Substitutions in a minibinder against an acyl dehydratase from Actinomycetota

Target sequence: MITSYLGDIAVGDTSVSRQRTITETDIVSFAMFTGDWHPIHTVVPYAEADPRFGRRIAHGALVLSVALGLVEFWPPAMLAFYGFDRLRFVHPTHIGDTLRVETEVLDIRERDDRTGVVTYRFVVCNDKDEQLCVADLLALVAARPGEGGGG

Starting binder sequence: DDVEVFEFKFRLKAPNPLLAMIAAFHFAQKRVDDDGDDDVEYNIRFRLEDSDGLGLEQFLIIITVTRRR

The predicted pose of the binder on its target:
């Protein structure tokens, strides 16, 4: 996602991340870490009885955490994470889903002569090409040292 | 009423911005997400308030949640 300095980024640039399979271990570990043992995530008969889902689903924050771990944030260029616009979960994530993140640069807004705010379309997909989570990600990106000061 | 709006404001100390954001987001999602469908939308803003130079940073995180029923 962020793999170059601001001057090397163009609107319409795309990326596809590495893949990662969500496991039962991921869900149990996240439940242990956060204390969130809600039975929709952790109790098979409870989840099977739920007419909305029918099986256990991953925590939304787990999915987001995994997705953020799959994209690249190159430290020389990535100055700040500003947040997300219109973040929504549009499909549940199940044990065995193999995730990837697809990004597209939507907008580049100069902030000053050394930095700009880049807006990325941020889409988490599974191996069935279902979109799981959709948002616009905003980050502050640096110009190459000595480049922005010349303007 | 068809639309509910929630606002959460967090001040968190964390070693990095992503960990702080994930903790804040998880809290907000569990307070408002009662069925996990796509009628819930989050807007997240994130700002470093200060660094003490000791390896921890303080972050201001504002999460606005819109839920349509």
């Amino acid at each position: 996602m962020i793999t170059s300095y601001l001057g090397d980024i163009a609107v319409g640039d795309t990326s596809v991340s590495r893949q990662r399979t969500i496991t039962e271990t991921d869900i149990v570990s996240f439940a242990m870490f956060t204390g969130d043992w809600h039975p929709i995530h952790t109790v098979v008969p409870y989840a099977e009885a739920d007419p909305r889902f029918g099986r256990r689903i991953a925590h939304g924050a787990l999915v987001l955490s995994v997705a953020l771990g799959l994209v690249e944030f190159w430290p020389p260029a990535m100055l700040a994470f500003y947040g997300f616009d219109r973040l929504r979960f549009v499909h549940p994530t199940h044990i065995g889903d193999t995730l990837r993140v697809e990004t597209e640069v939507l907008d580049i807004r100069e902030r000053d002569d050394r930095t700009g705010v880049v807006t990325y379309r941020f889409v988490v997909c599974n191996d069935k090409d279902e979109q799981l989570c959709v948002a616009d990600l905003l980050a502050l990106v640096a110009a190459r040292p000595g480049e922005g000061g010349g303007g | 009423d068809d639309v509910e709006v929630f606002e959460f404001k967090f001040r968190l100390k964390a070693p990095n911005p992503l960990l702080a954001m994930i903790a804040a987001f998880h809290f907000a999602q569990k307070r408002v997400d009662d069925d996990g469908d796509d009628d819930v939308e989050y807007n997240i803003r994130f700002r470093l308030e200060d660094s003490d130079g000791l390896g921890l940073e303080q972050f201001l995180i504002i999460i606005t949640v819109t839920r349509r029923r």

All structures and binding effects described here were predicted by computation, not measured.

1. The first variant placed arginine at the binder's Gln29 and methionine at Lys30. Gln29 had grazed the target's Gly60, Ala61 and Phe89, while its helix neighbour Lys30 had no stable partner. Binding was predicted to be reduced relative to the starting design, which remained the incumbent. Arg29 rested on the target's Phe89 and Met30 on its Asp36, but the binder's His26 left target Phe30. Methionine may be a poor neighbour for a carboxylate.

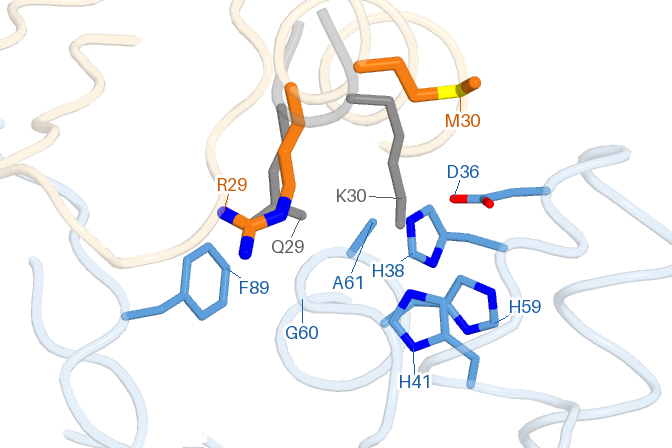
Arg29 and Met30 near target Asp36 and Phe89, with old side chains gray, new ones orange and target residues blue. Only one of the repeated predictions is pictured each time, with dashes for its possible hydrogen bonds; some don't hold up in repeat predictions, and the text doesn't count them.

2. Leucine in place of Met21 was paired with aspartate in place of Phe46. Helical Met21 had contacted the target's Leu64 and Phe81; Phe46, on the binder's second strand, had lain against target Phe81 and Tyr82. Predicted binding was essentially no different, and the incumbent stayed. Leu21 reached the target's Phe81 and Phe84, and Asp46 preserved the backbone hydrogen bonding to Tyr82, suggesting that the ring was dispensable.

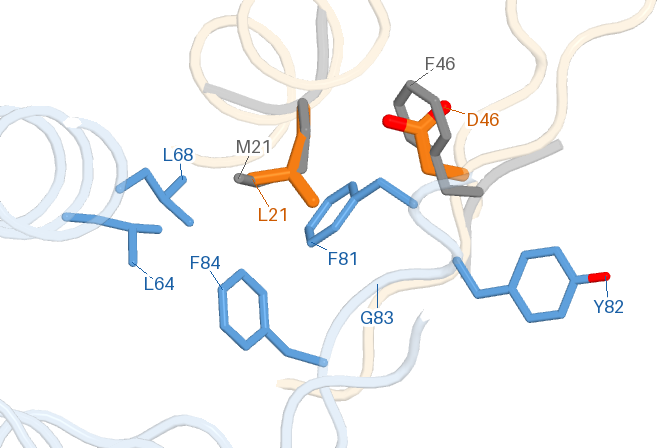
Leu21 and Asp46 with target Phe81, Tyr82 and Phe84.

3. Histidine replaced the lightly engaged Gln29, lysine replaced Tyr42, and asparagine replaced Phe46. Tyr42, also on the second strand, had paired its backbone with the target's Arg86 and Leu87 and leaned on Leu87. The modelled effect was a large reduction in binding. No reliable pose emerged, so the cause could not be assigned, although lysine would ill suit a hydrophobic neighbour.

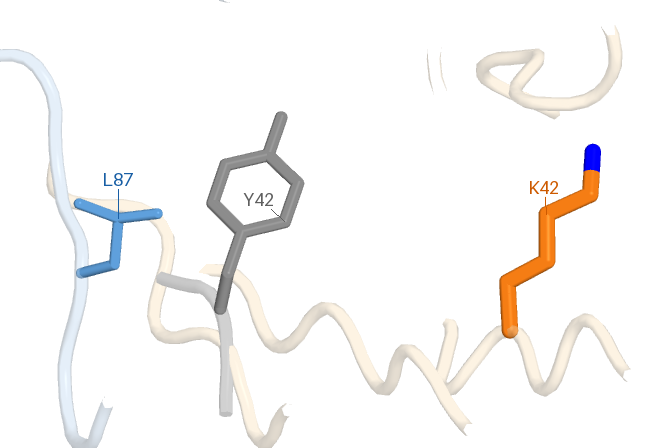
Lys42 beside target Leu87, with the variant superposed on the earlier pose.

4. This variant had tyrosine in place of Phe25 and leucine in place of Tyr42. Phe25 had projected from the helix among the target's Ala61, Leu64, Leu87 and Phe89. Predicted recognition was far poorer than the incumbent's. Tyr25 lost both leucines and gained target Gly60, whereas Leu42 retained the strand pairing and Leu87 contact. A hydroxyl may fit badly in this nonpolar pocket, and leucine may substitute poorly for a ring.

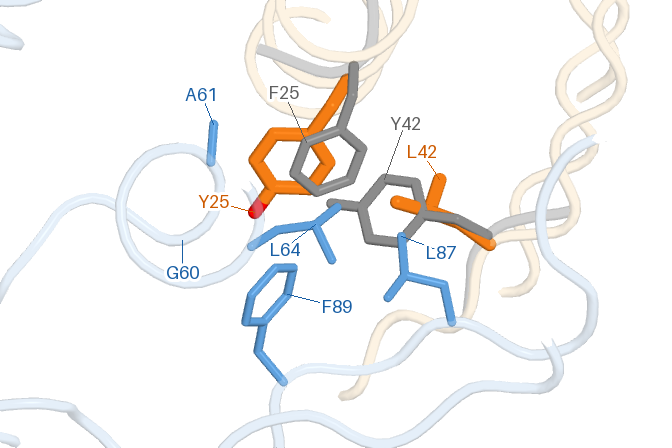
Tyr25 and Leu42 with target Gly60, Ala61, Leu64, Leu87 and Phe89.

5. Alanine was put in place of Met21, and glutamate in place of Asp35, a loop residue hydrogen-bonded through backbone to the target's Arg52. With both applied, binding was presumably reduced. Ala21 only brushed target Phe81, and Glu35 only brushed His38 and Arg52. Lost hydrophobic burial, the lost hydrogen bond or both could have been responsible.

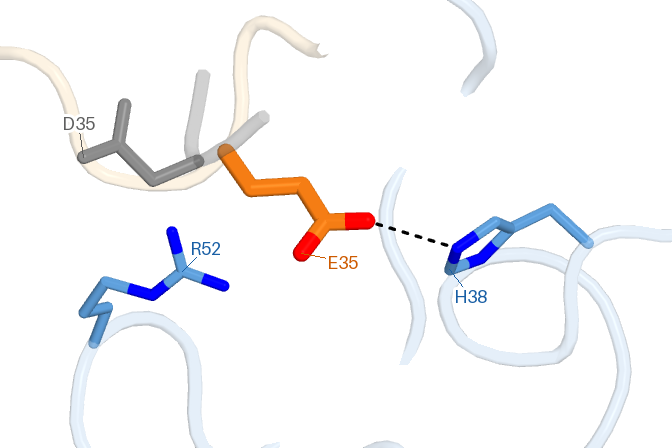
Glu35 near target His38 and Arg52.

6. Alanine replaced the loop residue Gly36, which had grazed the target's Phe53 and Phe89, and arginine replaced Tyr42. Adding these was expected to make binding much weaker. Ala36 had no stable partner. Arg42 kept the strand pairing and touched target Leu87 and Phe89, but the binder's His26 and Ile44 lost packing. Placing a charge against hydrophobic residues may have unsettled the interface.

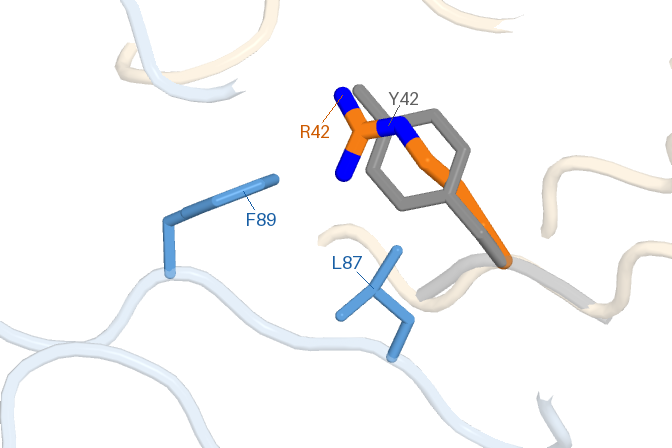
Arg42 with target Leu87 and Phe89.

7. Alanine in place of Met21 and glutamate in place of Asp35 were combined with arginine in place of the unengaged Lys30. The predicted effect was reduced binding. Arg30 formed a salt bridge with the target's Asp36, while Ala21 and Glu35 made only glancing contacts. As in variant 5, the combination fell short, so the added ion pair apparently could not offset the losses.

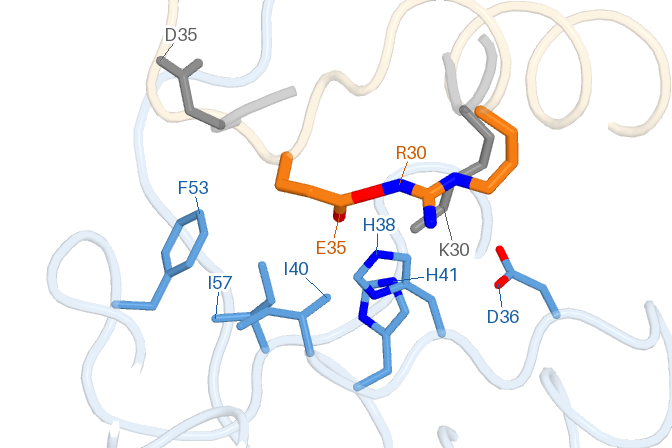
Arg30 and Glu35 near target Asp36, His41 and Phe53, with the old binder superposed on the new pose.

8. Serine replaced the pocket residue Phe25, and alanine replaced the lightly engaged Gly36. Modelled recognition was poorer than the incumbent's. Ser25 scarcely reached the target's Ala61 and Leu64, while Ala36 settled against its His91 and Pro92. A small polar side chain probably left the pocket underfilled.

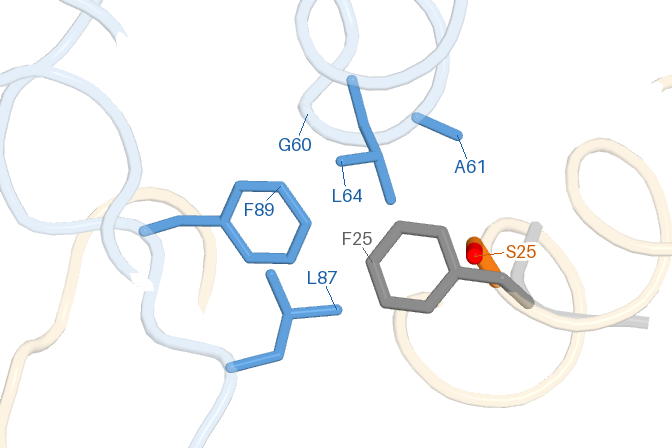
Ser25 with target Ala61, Leu64, Leu87 and Phe89.

9. Asparagine replaced both Asp34, an unengaged loop residue, and Phe46, while proline replaced Arg45, which had formed a salt bridge with the target's Asp85. With these applied, binding was presumably much reduced. No dependable pose was obtained. Proline was a plausible cause, since it removes the charge, lacks an amide hydrogen and tends to distort strands.

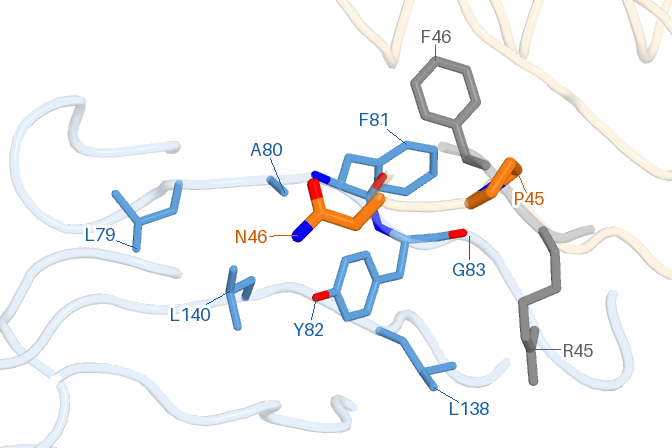
Pro45 and Asn46 near target Phe81, Tyr82 and Gly83, with the variant superposed on the earlier pose.

10. Lysine replaced Glu41 and Arg45, the salt-bridge partners of the target's Arg86 and Asp85 respectively, and glutamate replaced Tyr42. These substitutions were expected to make binding far weaker. The pose was too uncertain to interpret. Conceivably, Lys41 repelled target Arg86 and Glu42 was ill suited to Leu87.

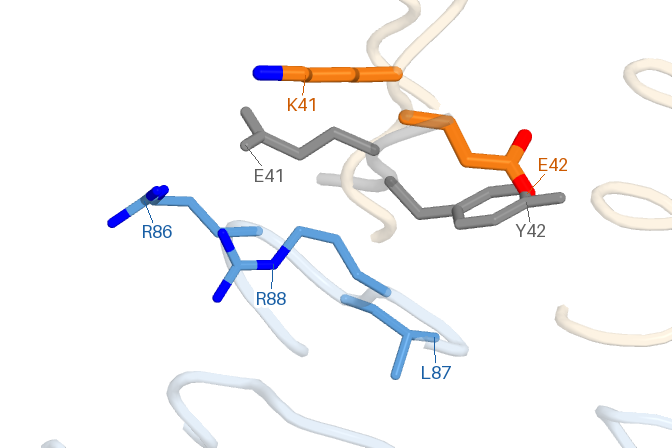
Lys41 and Glu42 with target Arg86, Leu87 and Arg88.

11. Isoleucine replaced Leu12, a first-strand residue without stable target contact, and asparagine replaced Phe46, which had lain against the target's Phe81 and Tyr82. The predicted effect was improved binding, and this variant became the incumbent. Ile12 remained unengaged. Asn46 kept the backbone pairing with Tyr82 without the ring's packing, the binder's Ile22 gained target Leu68, and Ile44 lost target Phe84. These contacts did not clearly explain the gain, but they suggested that asparagine alone had not caused the losses in variants 3 and 9.

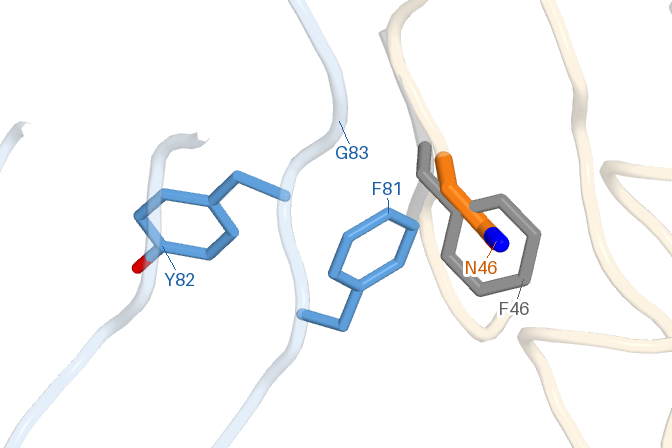
Asn46 with target Phe81, Tyr82 and Gly83.

12. Glycine replaced Phe25, tryptophan replaced Asp35, and aspartate replaced Glu41. In the new incumbent, Phe25 still filled its pocket, Asp35 grazed the target's Arg52, and Glu41 rested on its Arg86. Predicted recognition was far poorer. Asp41 formed a salt bridge with Arg86, but Gly25 and Trp35 had no lasting contacts. Glycine probably both emptied the pocket and loosened the helix.

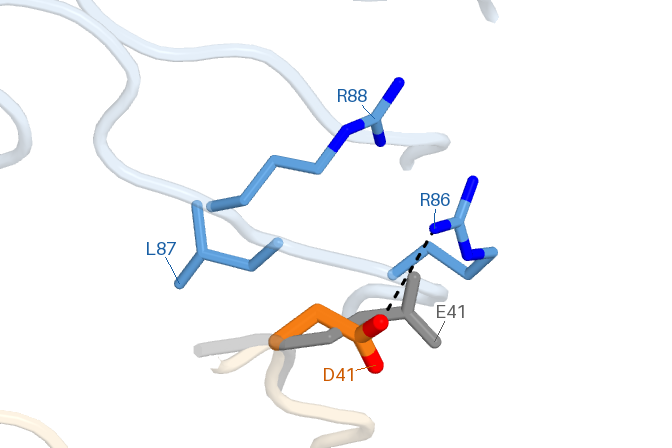
Asp41 with target Arg86, Leu87 and Arg88.

13. Methionine replaced Pro17 at the start of the helix, serine replaced Asp50 on the second strand, and aspartate replaced Gln58 on the third. None of the original residues had steadily touched the target. With these applied, binding was presumably enhanced, and all were carried into the new incumbent. Met17 brushed target Phe81 and the binder's Asn46 gained packing against Tyr82, while Ser50 and Asp58 stayed unengaged. Such small differences left the improvement largely unexplained.

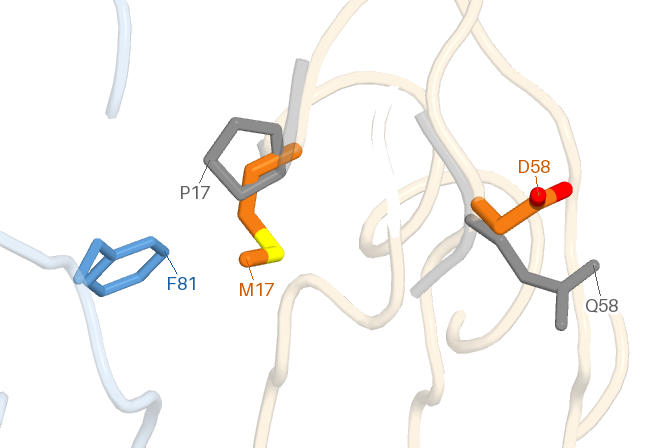
Met17 and Asp58, shown with target Phe81.

14. Serine replaced the unengaged loop residue Asn16, alanine replaced Leu19, and isoleucine replaced the pocket residue Phe25. Helical Leu19 had rested on the target's Phe33. Adding these was expected to weaken binding. Ser16 and Ala19 made no stable contacts, and Ile25 kept target Leu64, Leu87 and Phe89 but lost Ala61. Reduced hydrophobic coverage at either helix position could account for the result.

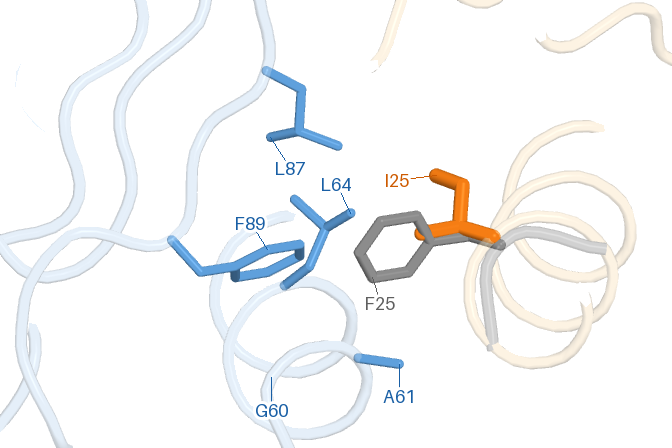
Ile25 with target Ala61, Leu64, Leu87 and Phe89.

15. Glutamate replaced Lys9 on the first strand and serine replaced Leu54 in a loop; neither had a steady target partner. The variant did essentially nothing to predicted binding and was not retained. Both new residues stayed off the interface, which probably explained the tolerance. The binder's Asp35 exchanged its backbone hydrogen bond to target Arg52 for contact with Phe53.

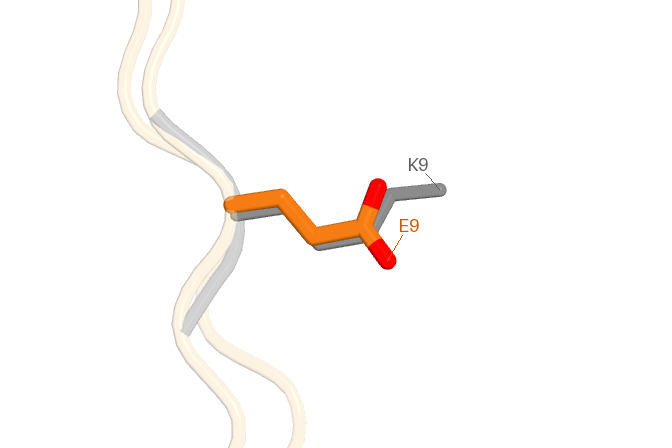
Glu9, with no target residue close enough to be drawn.

16. Lysine replaced His26, glutamate replaced Asp35, and isoleucine replaced Tyr42. Helical His26 had nestled among the target's Phe30, Thr34, Asp36 and Ala61, hydrogen-bonding to Asp36. Asp35 had paired with target Arg52, and Tyr42 with Arg86 and Leu87. Modelled recognition was far poorer than the incumbent's. No trustworthy pose remained, and the loss of either ring could have contributed.

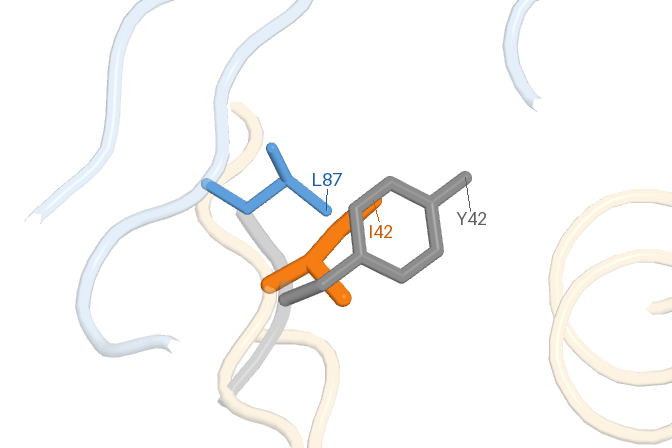
Ile42 beside target Leu87.

17. Serine replaced Asn43, which had hydrogen-bonded to the backbone of the target's Arg86, while Asn46 and the unengaged Asp58 reverted to phenylalanine and glutamine. Asn46 had hydrogen-bonded to the backbone at target Phe81 and Tyr82. With these applied, binding was presumably reduced. Ser43 bonded to target Asp85 instead. Phe46 covered Phe81, Tyr82 and Gly83 but lacked the bond to Phe81, and the binder's Met21 lost its packing. Polar contacts may suit this strand edge better than bulk, although no substitution was isolated.

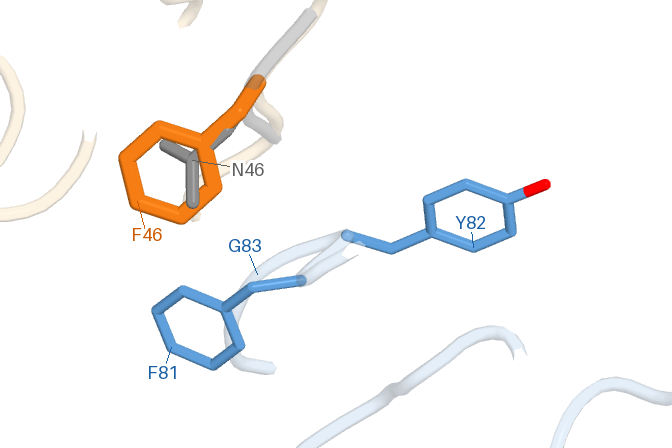
Phe46 with target Phe81, Tyr82 and Gly83.

18. Alanine replaced Met21, by then resting on the target's Phe81 and Phe84, and tyrosine replaced Arg68, an unengaged third-strand residue. The pair was expected to make binding much weaker. Ala21 retained only Phe81, Tyr68 grazed target Arg88, and the binder's Asn46 lost its hydrogen bond to Phe81. Lost hydrophobic bulk probably contributed, but the contacts did not explain the size of the drop.

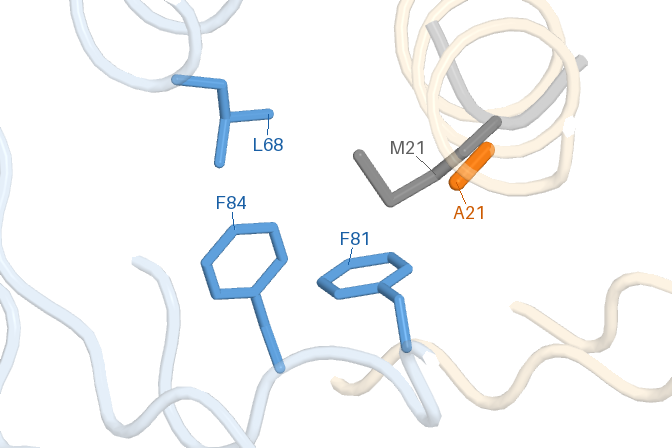
Ala21 with target Leu68, Phe81 and Phe84.

19. Alanine in place of Met21 was combined with glutamate in place of the unengaged Lys9. The predicted effect was reduced binding. Ala21 again lost target Phe84, and the binder's Ile22 shifted from target Leu64 to Leu68. Because Glu9 made no contact and had been tolerated in variant 15, the shortened side chain at position 21 was the likelier cause.

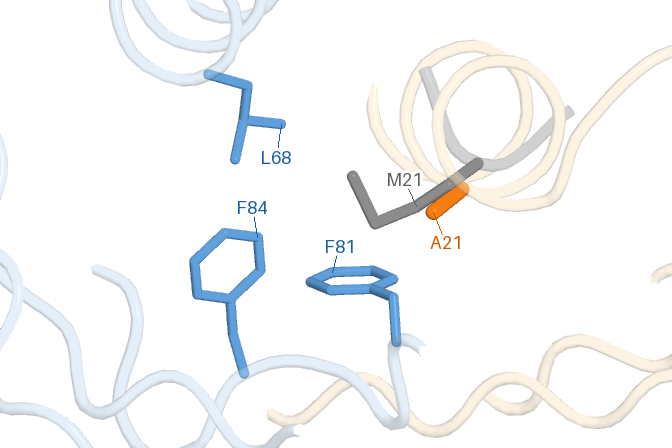
Ala21 near target Leu68, Phe81 and Phe84.

Variant 13 was the best design overall, with a confidently modelled interface and better predicted binding than the start. It carried Ile12 and Asn46 from variant 11, together with Met17, Ser50 and Asp58.

Final binder sequence: DDVEVFEFKFRIKAPNMLLAMIAAFHFAQKRVDDDGDDDVEYNIRNRLESSDGLGLEDFLIIITVTRRR

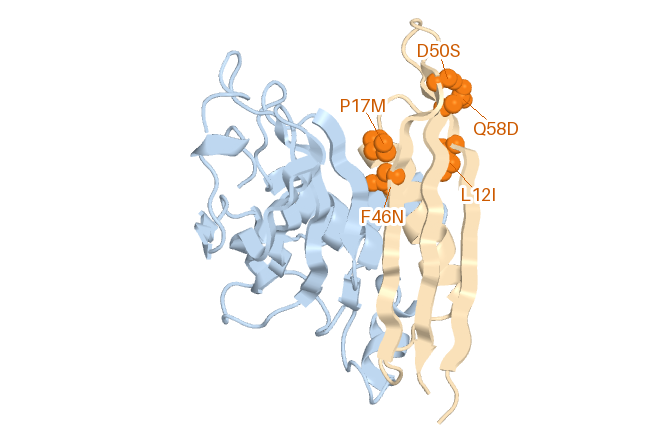
The final complex, with the target pale blue, the binder pale orange and side chains differing from the start as orange spheres.

The predictions favored a binder that laid a helix over the target's hydrophobic surface and paired a strand with its Tyr82 to Leu87 segment. On the helix, they favored phenylalanine at 25, in the pocket of target Ala61, Leu64, Leu87 and Phe89, and methionine or perhaps leucine at 21, against Phe81 and Phe84. Leu18, Leu19 and Ile22 extended this nonpolar face, while His26 and Lys30 supplied polar partners for target Asp36. In the following loop, Asp35 met target Arg52.

On the strand, the predictions favored tyrosine at 42 against target Leu87, an acid at 41 facing Arg86, a base at 45 facing Asp85, and asparagines at 43 and 46 to bond with the target's backbone. Changes to avoid were alanine at 21, glutamate at 35, any tested replacement of Phe25 or Tyr42, and probably a positive charge at 41 or proline at 45. Because substitutions were always made together, these preferences for single positions remain inferences.